# Designing a minibinder for a ribonuclease P protein

How can a small helical protein grip a surface where greasy side chains lie among serines, charged groups and exposed backbone? It has to cover the nonpolar patches while offering new partners to the polar groups it takes away from water. That is the problem posed by this site on the ribonuclease P protein component from Dehalococcoidia, and the binder is a 93-residue minibinder.

Target sequence: MQEGKTRYLTKTSQYVMVHKSGSLWSGNLLVIKALPNGFSYNRFGFIVGKKVGKAVARNRVKRLLREIMRQTKAKPGWDIVFIARPDAEKAGFTELKSQTCKLLFKAGLIVENYEKTRLSPD

Starting binder: LEALLRETARLVREAAEGVGNMTLEEFKRLFRALMRLLKRVKEELERAIREGASEATIEALRRAYRQIARAMYFMLDAGPPGAEDWVRRYGNQ

Modelled complex:
Amino acid sequence: MQEGKTRYLTKTSQYVMVHKSGSLWSGNLLVIKALPNGFSYNRFGFIVGKKVGKAVARNRVKRLLREIMRQTKAKPGWDIVFIARPDAEKAGFTELKSQTCKLLFKAGLIVENYEKTRLSPD
Amino acid sequence: LEALLRETARLVREAAEGVGNMTLEEFKRLFRALMRLLKRVKEELERAIREGASEATIEALRRAYRQIARAMYFMLDAGPPGAEDWVRRYGNQ
Repeated sequence: MQEGKTRYLTKTSQYVMVHKSGSLWSGNLLVIKALPNGFSYNRFGFIVGKKVGKAVARNRVKRLLREIMRQTKAKPGWDIVFIARPDAEKAGFTELKSQTCKLLFKAGLIVENYEKTRLSPD
Repeated sequence: LEALLRETARLVREAAEGVGNMTLEEFKRLFRALMRLLKRVKEELERAIREGASEATIEALRRAYRQIARAMYFMLDAGPPGAEDWVRRYGNQ
């Protein structure tokens, strides 16, 4: 078993499930959609469309999001899709990570104390 | 709420019994029914949370939401030939 390996959505049908039936949380850089998957692990997907920029910019945003998810500890059992908004093109790692954590916190998907000093949401 | 949870149990059981053995037409019919149910349960869950329904009601709806999604993912994993293509087109509507 490859502990610490991040798992991703690998089929279009999985993206369709999250898109059509998942719950949505929005920020100015990212939208997150999440759907319970019934498994003991999470799966992540990223949608970085042409509105974000040219291929180099899109690939940079994807790389940053993948790294953020490797560092982020979310509650298990969720399929989570990150959708980059156009302003993500100009965002750095810190800004994207901050919004990721905030959106996951709003969604109730952060493992307790994940935000270092914050307890469960009120 | 009771009727929604009964329908969830019924459709989830139907999906489990048919996994790996559905025709494409049976798959399409059940997938549409489960998708409608999943959306209804999600909407009811969101409303229940917003309106401060009992913890028991909210937990029942959360469990239903998980159960339907899991059943649909199992159907997708073992879907008949053509199911993945059909679902992809369904999602682009």

Every structure and outcome here is computed rather than measured. Each mutant is made from, and compared with, the working design, meaning the best one so far. Residues belong to the binder unless marked as the target's.

## Met35Asn

Problem: What happens when Met35Asn puts a short amide in place of a methionine in helix 2?

Solution: Predicted affinity decreases sharply. Met35 rests against target Lys20, whereas Asn35 hydrogen bonds to target Ser21. Ala69 gains contact with target Pro36, but Leu38, Lys42 and Glu46 let go of target Ser21, Gly22 and Ser23. The new bond seems a poor trade for nonpolar packing and a well-seated helix.

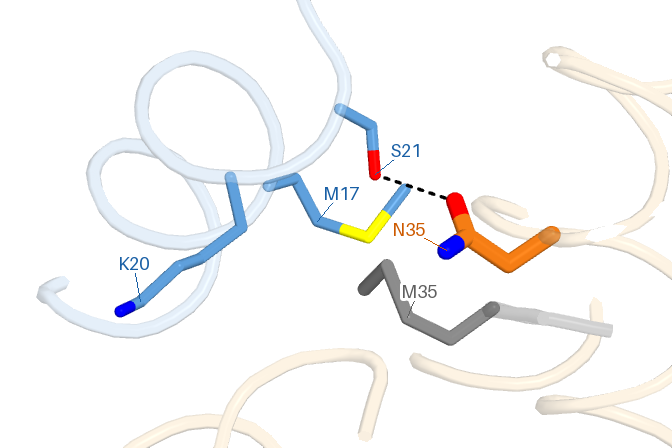
Met35Asn beside target Met17, Lys20 and Ser21, with the old side chain gray, the new one orange and target residues blue. Here and below, any dashes link polar atoms that lie close in one sampled model; the text follows the consensus of the predictions, so the two can differ.

## Leu38Phe

Problem: How does helix 2 respond to the larger, aromatic side chain of Leu38Phe?

Solution: The mutant scores far below the working design. Leu38 lies against target Ser21, and with phenylalanine there the binder cannot be placed reliably. The rigid ring may be too bulky for this spot.

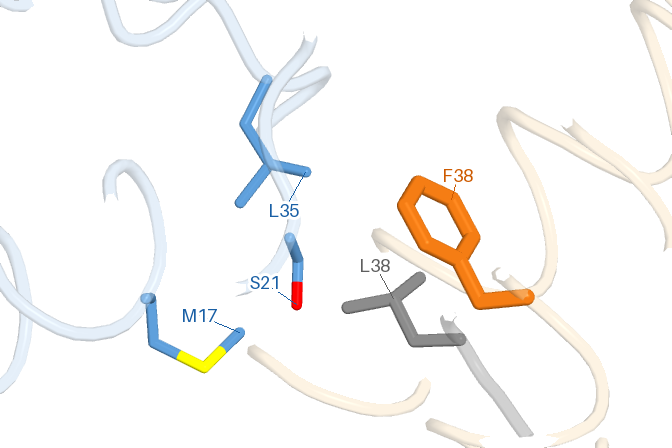
Leu38Phe near target Met17, Ser21 and Leu35.

## Arg88Glu

Problem: Arg88Glu reverses a charge in helix 4. What follows?

Solution: The change is expected to reduce affinity. Glu88 keeps arginine's contact with target Thr12 and adds target Ser13, while Glu84 gains a salt bridge to target Lys11. However, hydrogen bonds from Glu84 to the target's Ser13 backbone and from Glu46 to target Ser23 disappear, and Tyr73 leaves target Gln14. These losses may outweigh the gains.

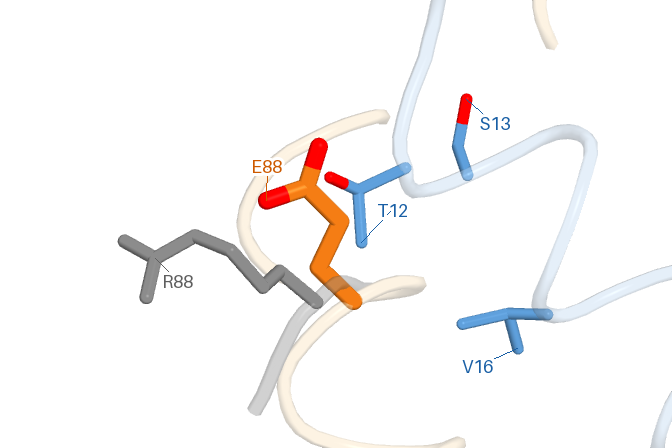
Arg88Glu with target Thr12, Ser13 and Val16.

## Leu38Ser

Problem: What if Leu38Ser makes this helix 2 position small and polar?

Solution: Predicted affinity is essentially unchanged, and leucine stays. A hydrogen bond to target Ser21 replaces packing against the same residue, apparently an even exchange. Glu46 loses its bond to target Ser23 here too, which suggests that this bond alone matters little.

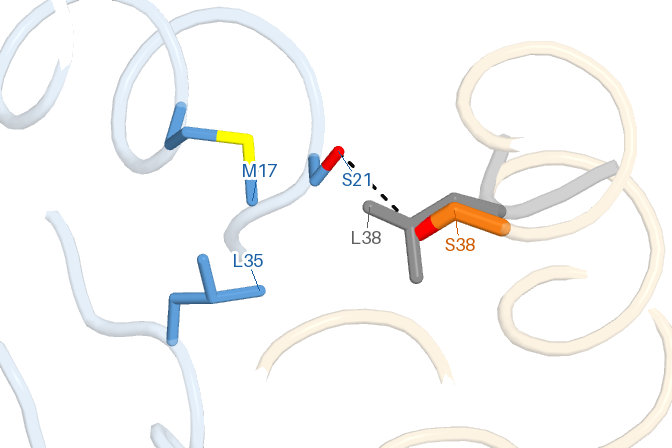
Leu38Ser beside target Met17, Ser21 and Leu35.

## Tyr73Leu

Problem: Tyr73Leu trades a phenol ring for a branched hydrocarbon in helix 3. How does it fare?

Solution: It underperforms badly in silico. Tyr73 touches target Gln14, Met17, Leu35, Asn37 and Asp79, and hydrogen bonds to that aspartate. The leucine mutant yields no trustworthy bound structure, probably because it offers neither the broad ring nor the hydroxyl that this mixed patch can use.

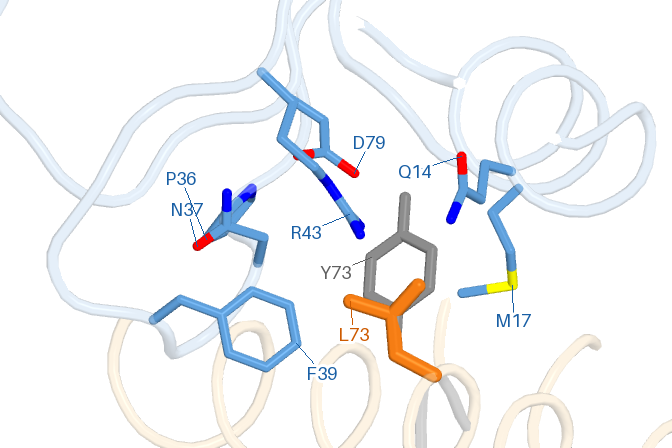
Tyr73Leu laid onto the earlier design's pose, with target Gln14, Met17, Pro36, Asn37, Phe39, Arg43 and Asp79.

## Gly18Asn

Problem: What comes of giving a loop glycine a side chain with Gly18Asn?

Solution: Predicted affinity decreases greatly. Neither residue makes lasting contact with the target, so the interface does not explain the result. Any effect through the loop's shape is conjecture.

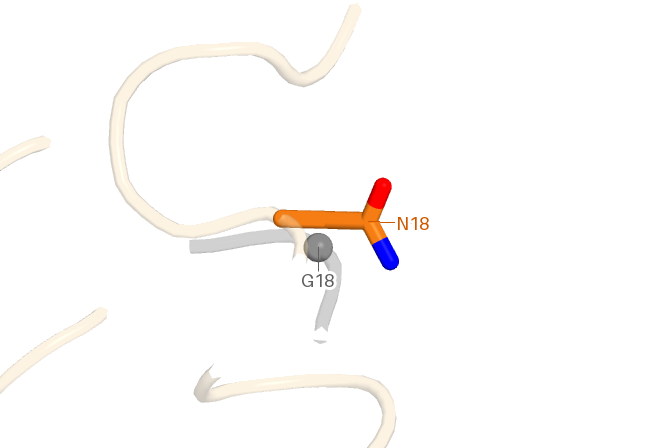
Gly18Asn, with no target residue close enough to draw.

## Val87Ile

Problem: Val87Ile adds a single carbon in helix 4. Does that matter?

Solution: The mutant scores below the working design. Isoleucine meets target Ser13 and Val16 just as valine does, but Glu84 stops packing against target Ser13, Ala69 leaves target Leu35, and Glu46 loses its bond to target Ser23. The extra bulk may nudge the binder out of its seat.

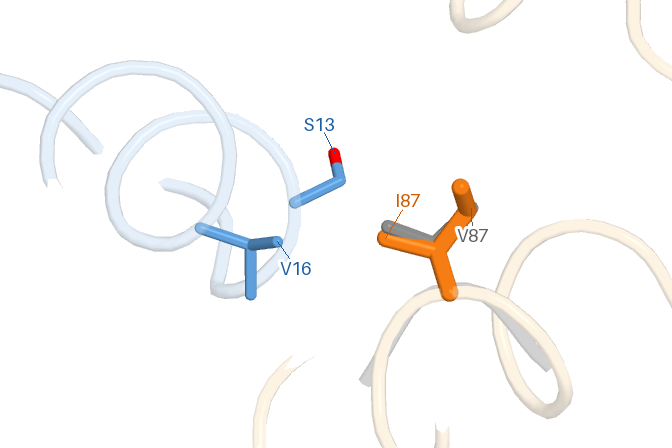
Val87Ile next to target Ser13 and Val16.

## Leu38Asn + Arg66Trp + Arg70Ser

Problem: What results when Leu38Asn + Arg66Trp + Arg70Ser adds an amide to helix 2 and replaces two arginines in helix 3?

Solution: The combination is expected to reduce affinity severely. The original residues lie against target Ser21, Pro36 and Gly38 respectively, while the mutant has no dependable docked arrangement. Lost positive charge or tryptophan's bulk could contribute, but no single change can be blamed.

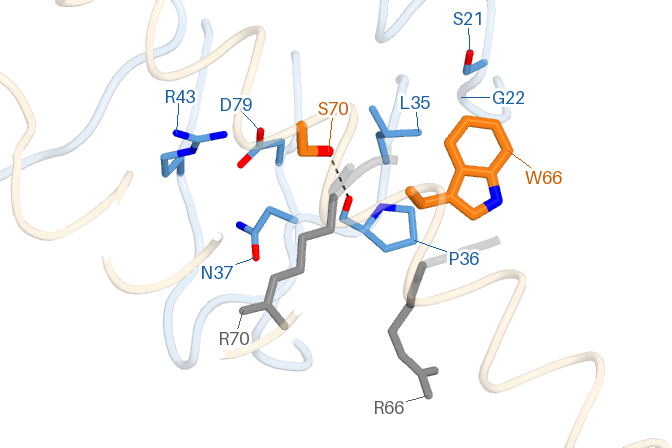
Arg66Trp + Arg70Ser with target Ser21, Gly22, Leu35, Pro36, Asn37, Arg43 and Asp79.

## Arg88Ile

Problem: How does a nonpolar, branched side chain do in helix 4, as Arg88Ile?

Solution: It underperforms in silico. Ile88 touches target Ser13 as well as arginine's partner, target Thr12. Yet Glu84 and Tyr65 lose their hydrogen bonds to the target backbone at Ser13 and Ser21, and Glu46 parts from target Ser23. As with glutamate, added contact at target Ser13 may come at the expense of Glu84's hold there.

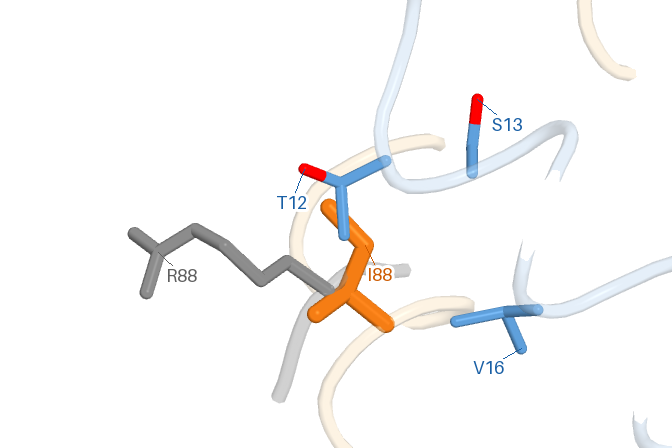
Arg88Ile alongside target Thr12, Ser13 and Val16.

## Arg66Glu + Arg70Ala + Asp77Ala

Problem: Arg66Glu + Arg70Ala + Asp77Ala reverses one charge on helix 3 and removes two others. What is the effect?

Solution: The mutant scores far below the working design. Beforehand, the arginines cover target Pro36 and Gly38, and Asp77 grazes target Lys11. Afterward, the binder's placement is too uncertain to read. Long side chains may be needed to reach this stretch of the target, though the changes cannot be separated.

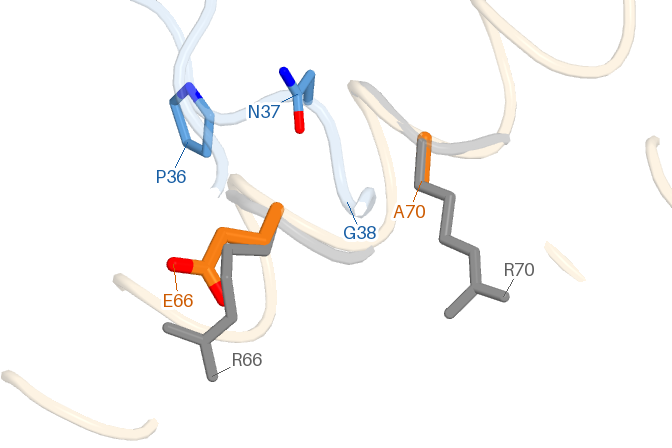
Arg66Glu + Arg70Ala laid onto the earlier design's pose, near target Pro36, Asn37 and Gly38.

## Met35His

Problem: What does an imidazole ring do in helix 2, introduced by Met35His?

Solution: Predicted affinity decreases steeply. Histidine still meets target Lys20, and Ala69 and Glu84 gain contacts with target Pro36 and Lys11. Against that, Tyr73 leaves target Gln14, and hydrogen bonds to target Ser23 and the target's Ser13 backbone vanish. Together with Met35Asn, this suggests that the lysine's hydrocarbon stem prefers a flexible, nonpolar neighbor.

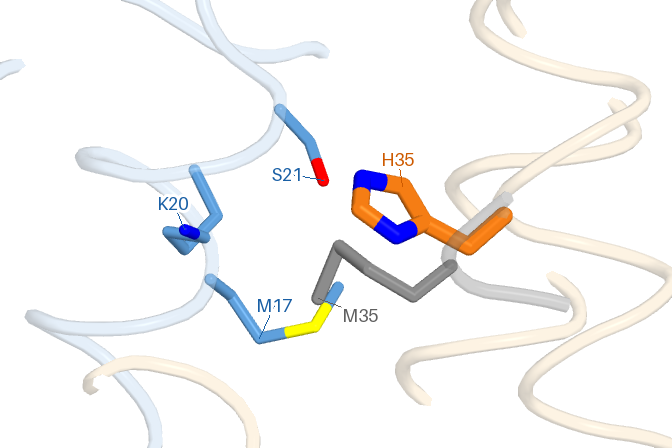
Met35His near target Met17, Lys20 and Ser21.

## Val41Ala

Problem: Val41Ala trims a helix 2 side chain to a methyl group. How does it compare?

Solution: It outperforms the starting binder in silico and becomes the working design. Neither valine nor alanine steadily touches the target, but Arg66 now also reaches target Gly38. The benefit is presumably indirect: alanine favors helices more than valine does, and its smaller size may let the binder settle differently.

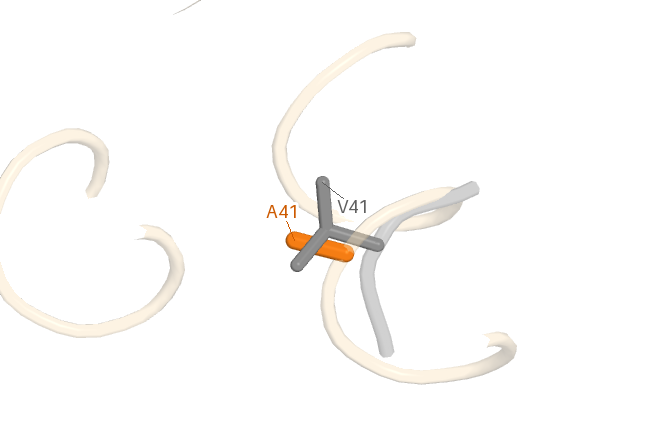
Val41Ala, with no target residue near enough to show.

## Gly18Asn + Tyr65Arg + Trp86Phe

Problem: What happens when Gly18Asn + Tyr65Arg + Trp86Phe alters a loop, helix 3 and helix 4 together?

Solution: Predicted affinity increases, and all three changes are carried forward. Of these positions, only 65 steadily meets the target. Like tyrosine, Arg65 bonds to the target's Ser21 backbone and lies against target Pro36. It gives up target Leu35, which Leu38 picks up, and takes over from Glu46 in bonding to target Ser23. Contacts of Phe31 with target Met17 and Arg66 with target Gly38 drop out.

Arginine's long stem and polar tip plausibly suit this spot, but the credit belongs to the set. It includes Gly18Asn, which scores far lower on its own, so that cost is either offset or dependent on context.

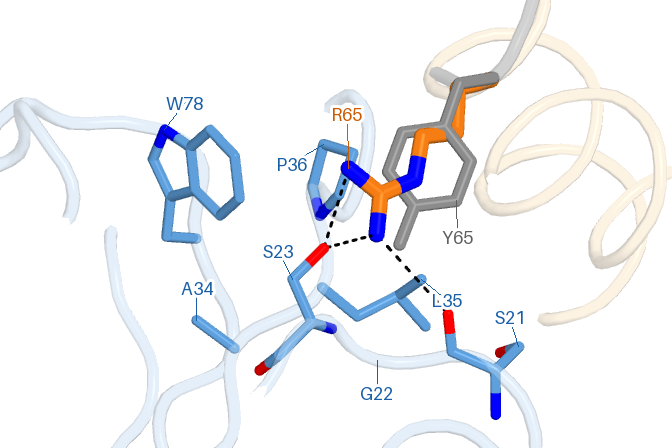
Tyr65Arg with target Ser21, Gly22, Ser23, Ala34, Leu35, Pro36 and Trp78.

## Ala69Ser

Problem: What does the added hydroxyl of Ala69Ser bring to helix 3?

Solution: The mutant scores about level with the working design and is not kept. Ala69 only brushes target Met17, Leu35, Pro36 and Asn37. Serine bonds to the target's Pro36 backbone and presses against target Asn37, but Arg65 loses its bond to the target's Ser21 backbone. Gain and loss may cancel.

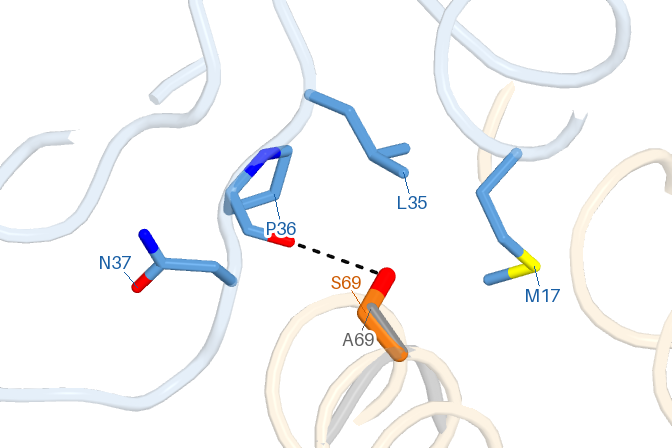
Ala69Ser among target Met17, Leu35, Pro36 and Asn37.

## Val19Pro

Problem: Val19Pro places a proline in the loop, next to Asn18. What is the outcome?

Solution: The change is expected to enhance affinity and joins the working design. Position 19 has no persistent target contact before or after, so contacts offer no explanation. Proline restricts the backbone and might steady a useful loop shape.

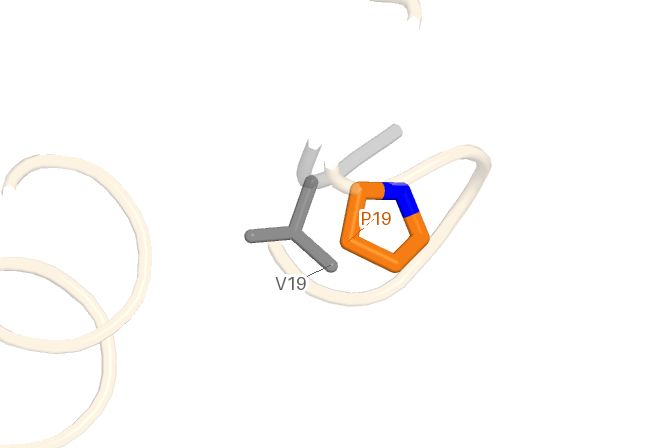
Val19Pro, with no target residue within drawing range.

## Lys42Glu

Problem: How does a charge reversal in helix 2, Lys42Glu, turn out?

Solution: It underperforms by a wide margin in silico. Lys42 lies against target Gly22, whereas Glu42 hydrogen bonds to target Ser23, and Leu76 gains contact with target Met17. These contacts hardly account for so large a drop. Glutamate may compete with Arg65 for the serine, or repel Glu46 one turn along the helix.

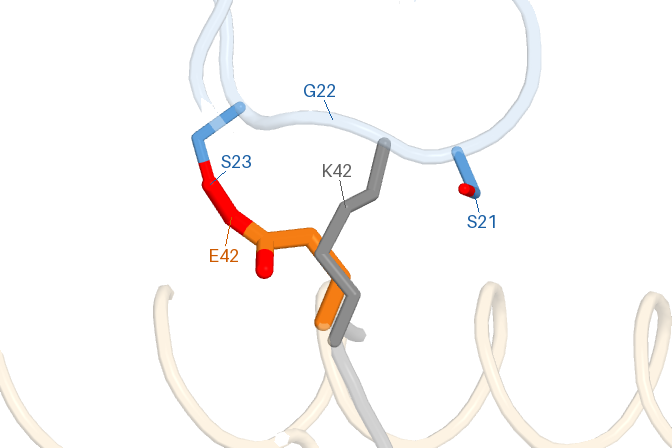
Lys42Glu beside target Ser21, Gly22 and Ser23.

## Phe31Met

Problem: Phe31Met swaps a ring for a flexible nonpolar chain in helix 2. What follows?

Solution: Predicted affinity decreases dramatically. In the current working design Phe31 again touches target Met17, but methionine finds no stable partner on the target. Met35 and Lys39 also leave target Lys20, and Leu38 leaves target Leu35, although Arg70 gains a bond to the target's Gly38 backbone. The ring probably helps position helix 2 as a whole.

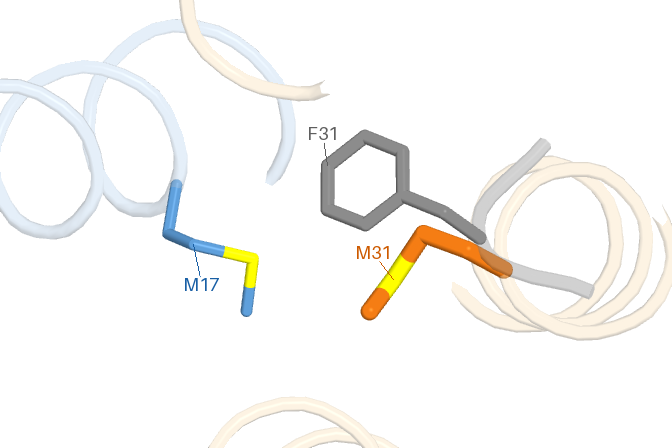
Phe31Met with target Met17.

## Lys39Asp + Arg66Val + Arg88Asn

Problem: What if Lys39Asp + Arg66Val + Arg88Asn replaces a basic residue in each of helices 2, 3 and 4?

Solution: The mutant scores below the working design. Lys39 packs against target Lys20, while the shorter Asp39 only skims target Lys20 and Ser21 despite its complementary charge. Val66 and Asn88 preserve the contacts with target Pro36 and Thr12, but Glu84 stops packing against target Ser13. Reduced reach or altered charge could be responsible, and each change's share is unknown.

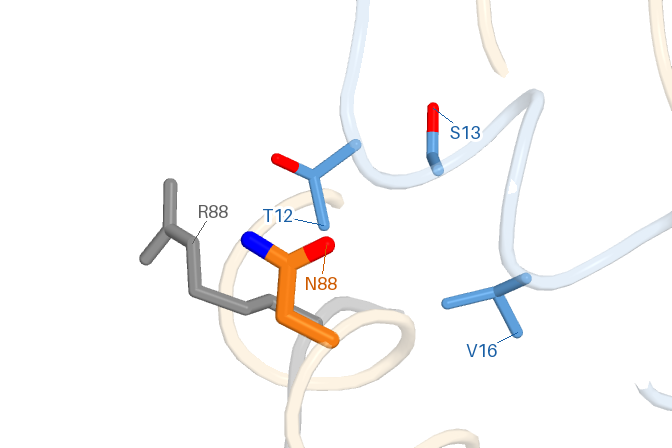
Arg88Asn near target Thr12, Ser13 and Val16.

## Gly18Asn + Val19Pro + Val41Ala + Tyr65Arg + Trp86Phe

The best design overall carries these five changes. It scores far above the starting binder, and its interface is modelled with confidence.

Final binder: LEALLRETARLVREAAENPGNMTLEEFKRLFRALMRLLKRAKEELERAIREGASEATIEALRRARRQIARAMYFMLDAGPPGAEDFVRRYGNQ

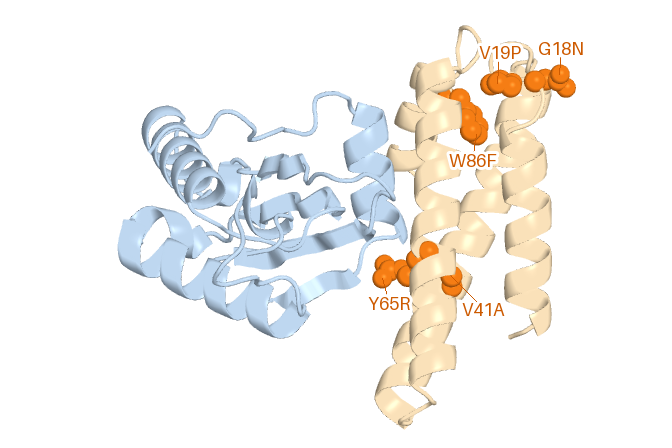
The final complex, with the target pale blue, the binder pale orange and side chains that differ from the start as orange spheres.

## What this target wants from a binder

The predictions favor aromatic rings around target Met17: Phe31 from helix 2, and Tyr73 from helix 3, whose hydroxyl also bonds to target Asp79. Along helix 2 they favor flexible, nonpolar Met35 against target Lys20, leucine or serine at position 38 beside target Ser21, and lysine over glutamate at position 42.

In the best design, Arg65 bonds to target Ser23, the long Arg66 and Arg70 cover target Pro36 and Gly38, and Asp77 pairs with target Lys11, though these positions are tested only in combinations. On helix 4, Glu84 bonds to target Ser13, and the predictions prefer compact Val87 and long, basic Arg88 beside it. Away from the interface they favor Ala41 and Pro19.

They disfavor removing the ring at position 31 or 73, adding bulk at 38 or 87, making position 35 polar, and stripping several basic residues at once. A new hydrogen bond is not enough to raise predicted affinity when existing contacts are lost along the way.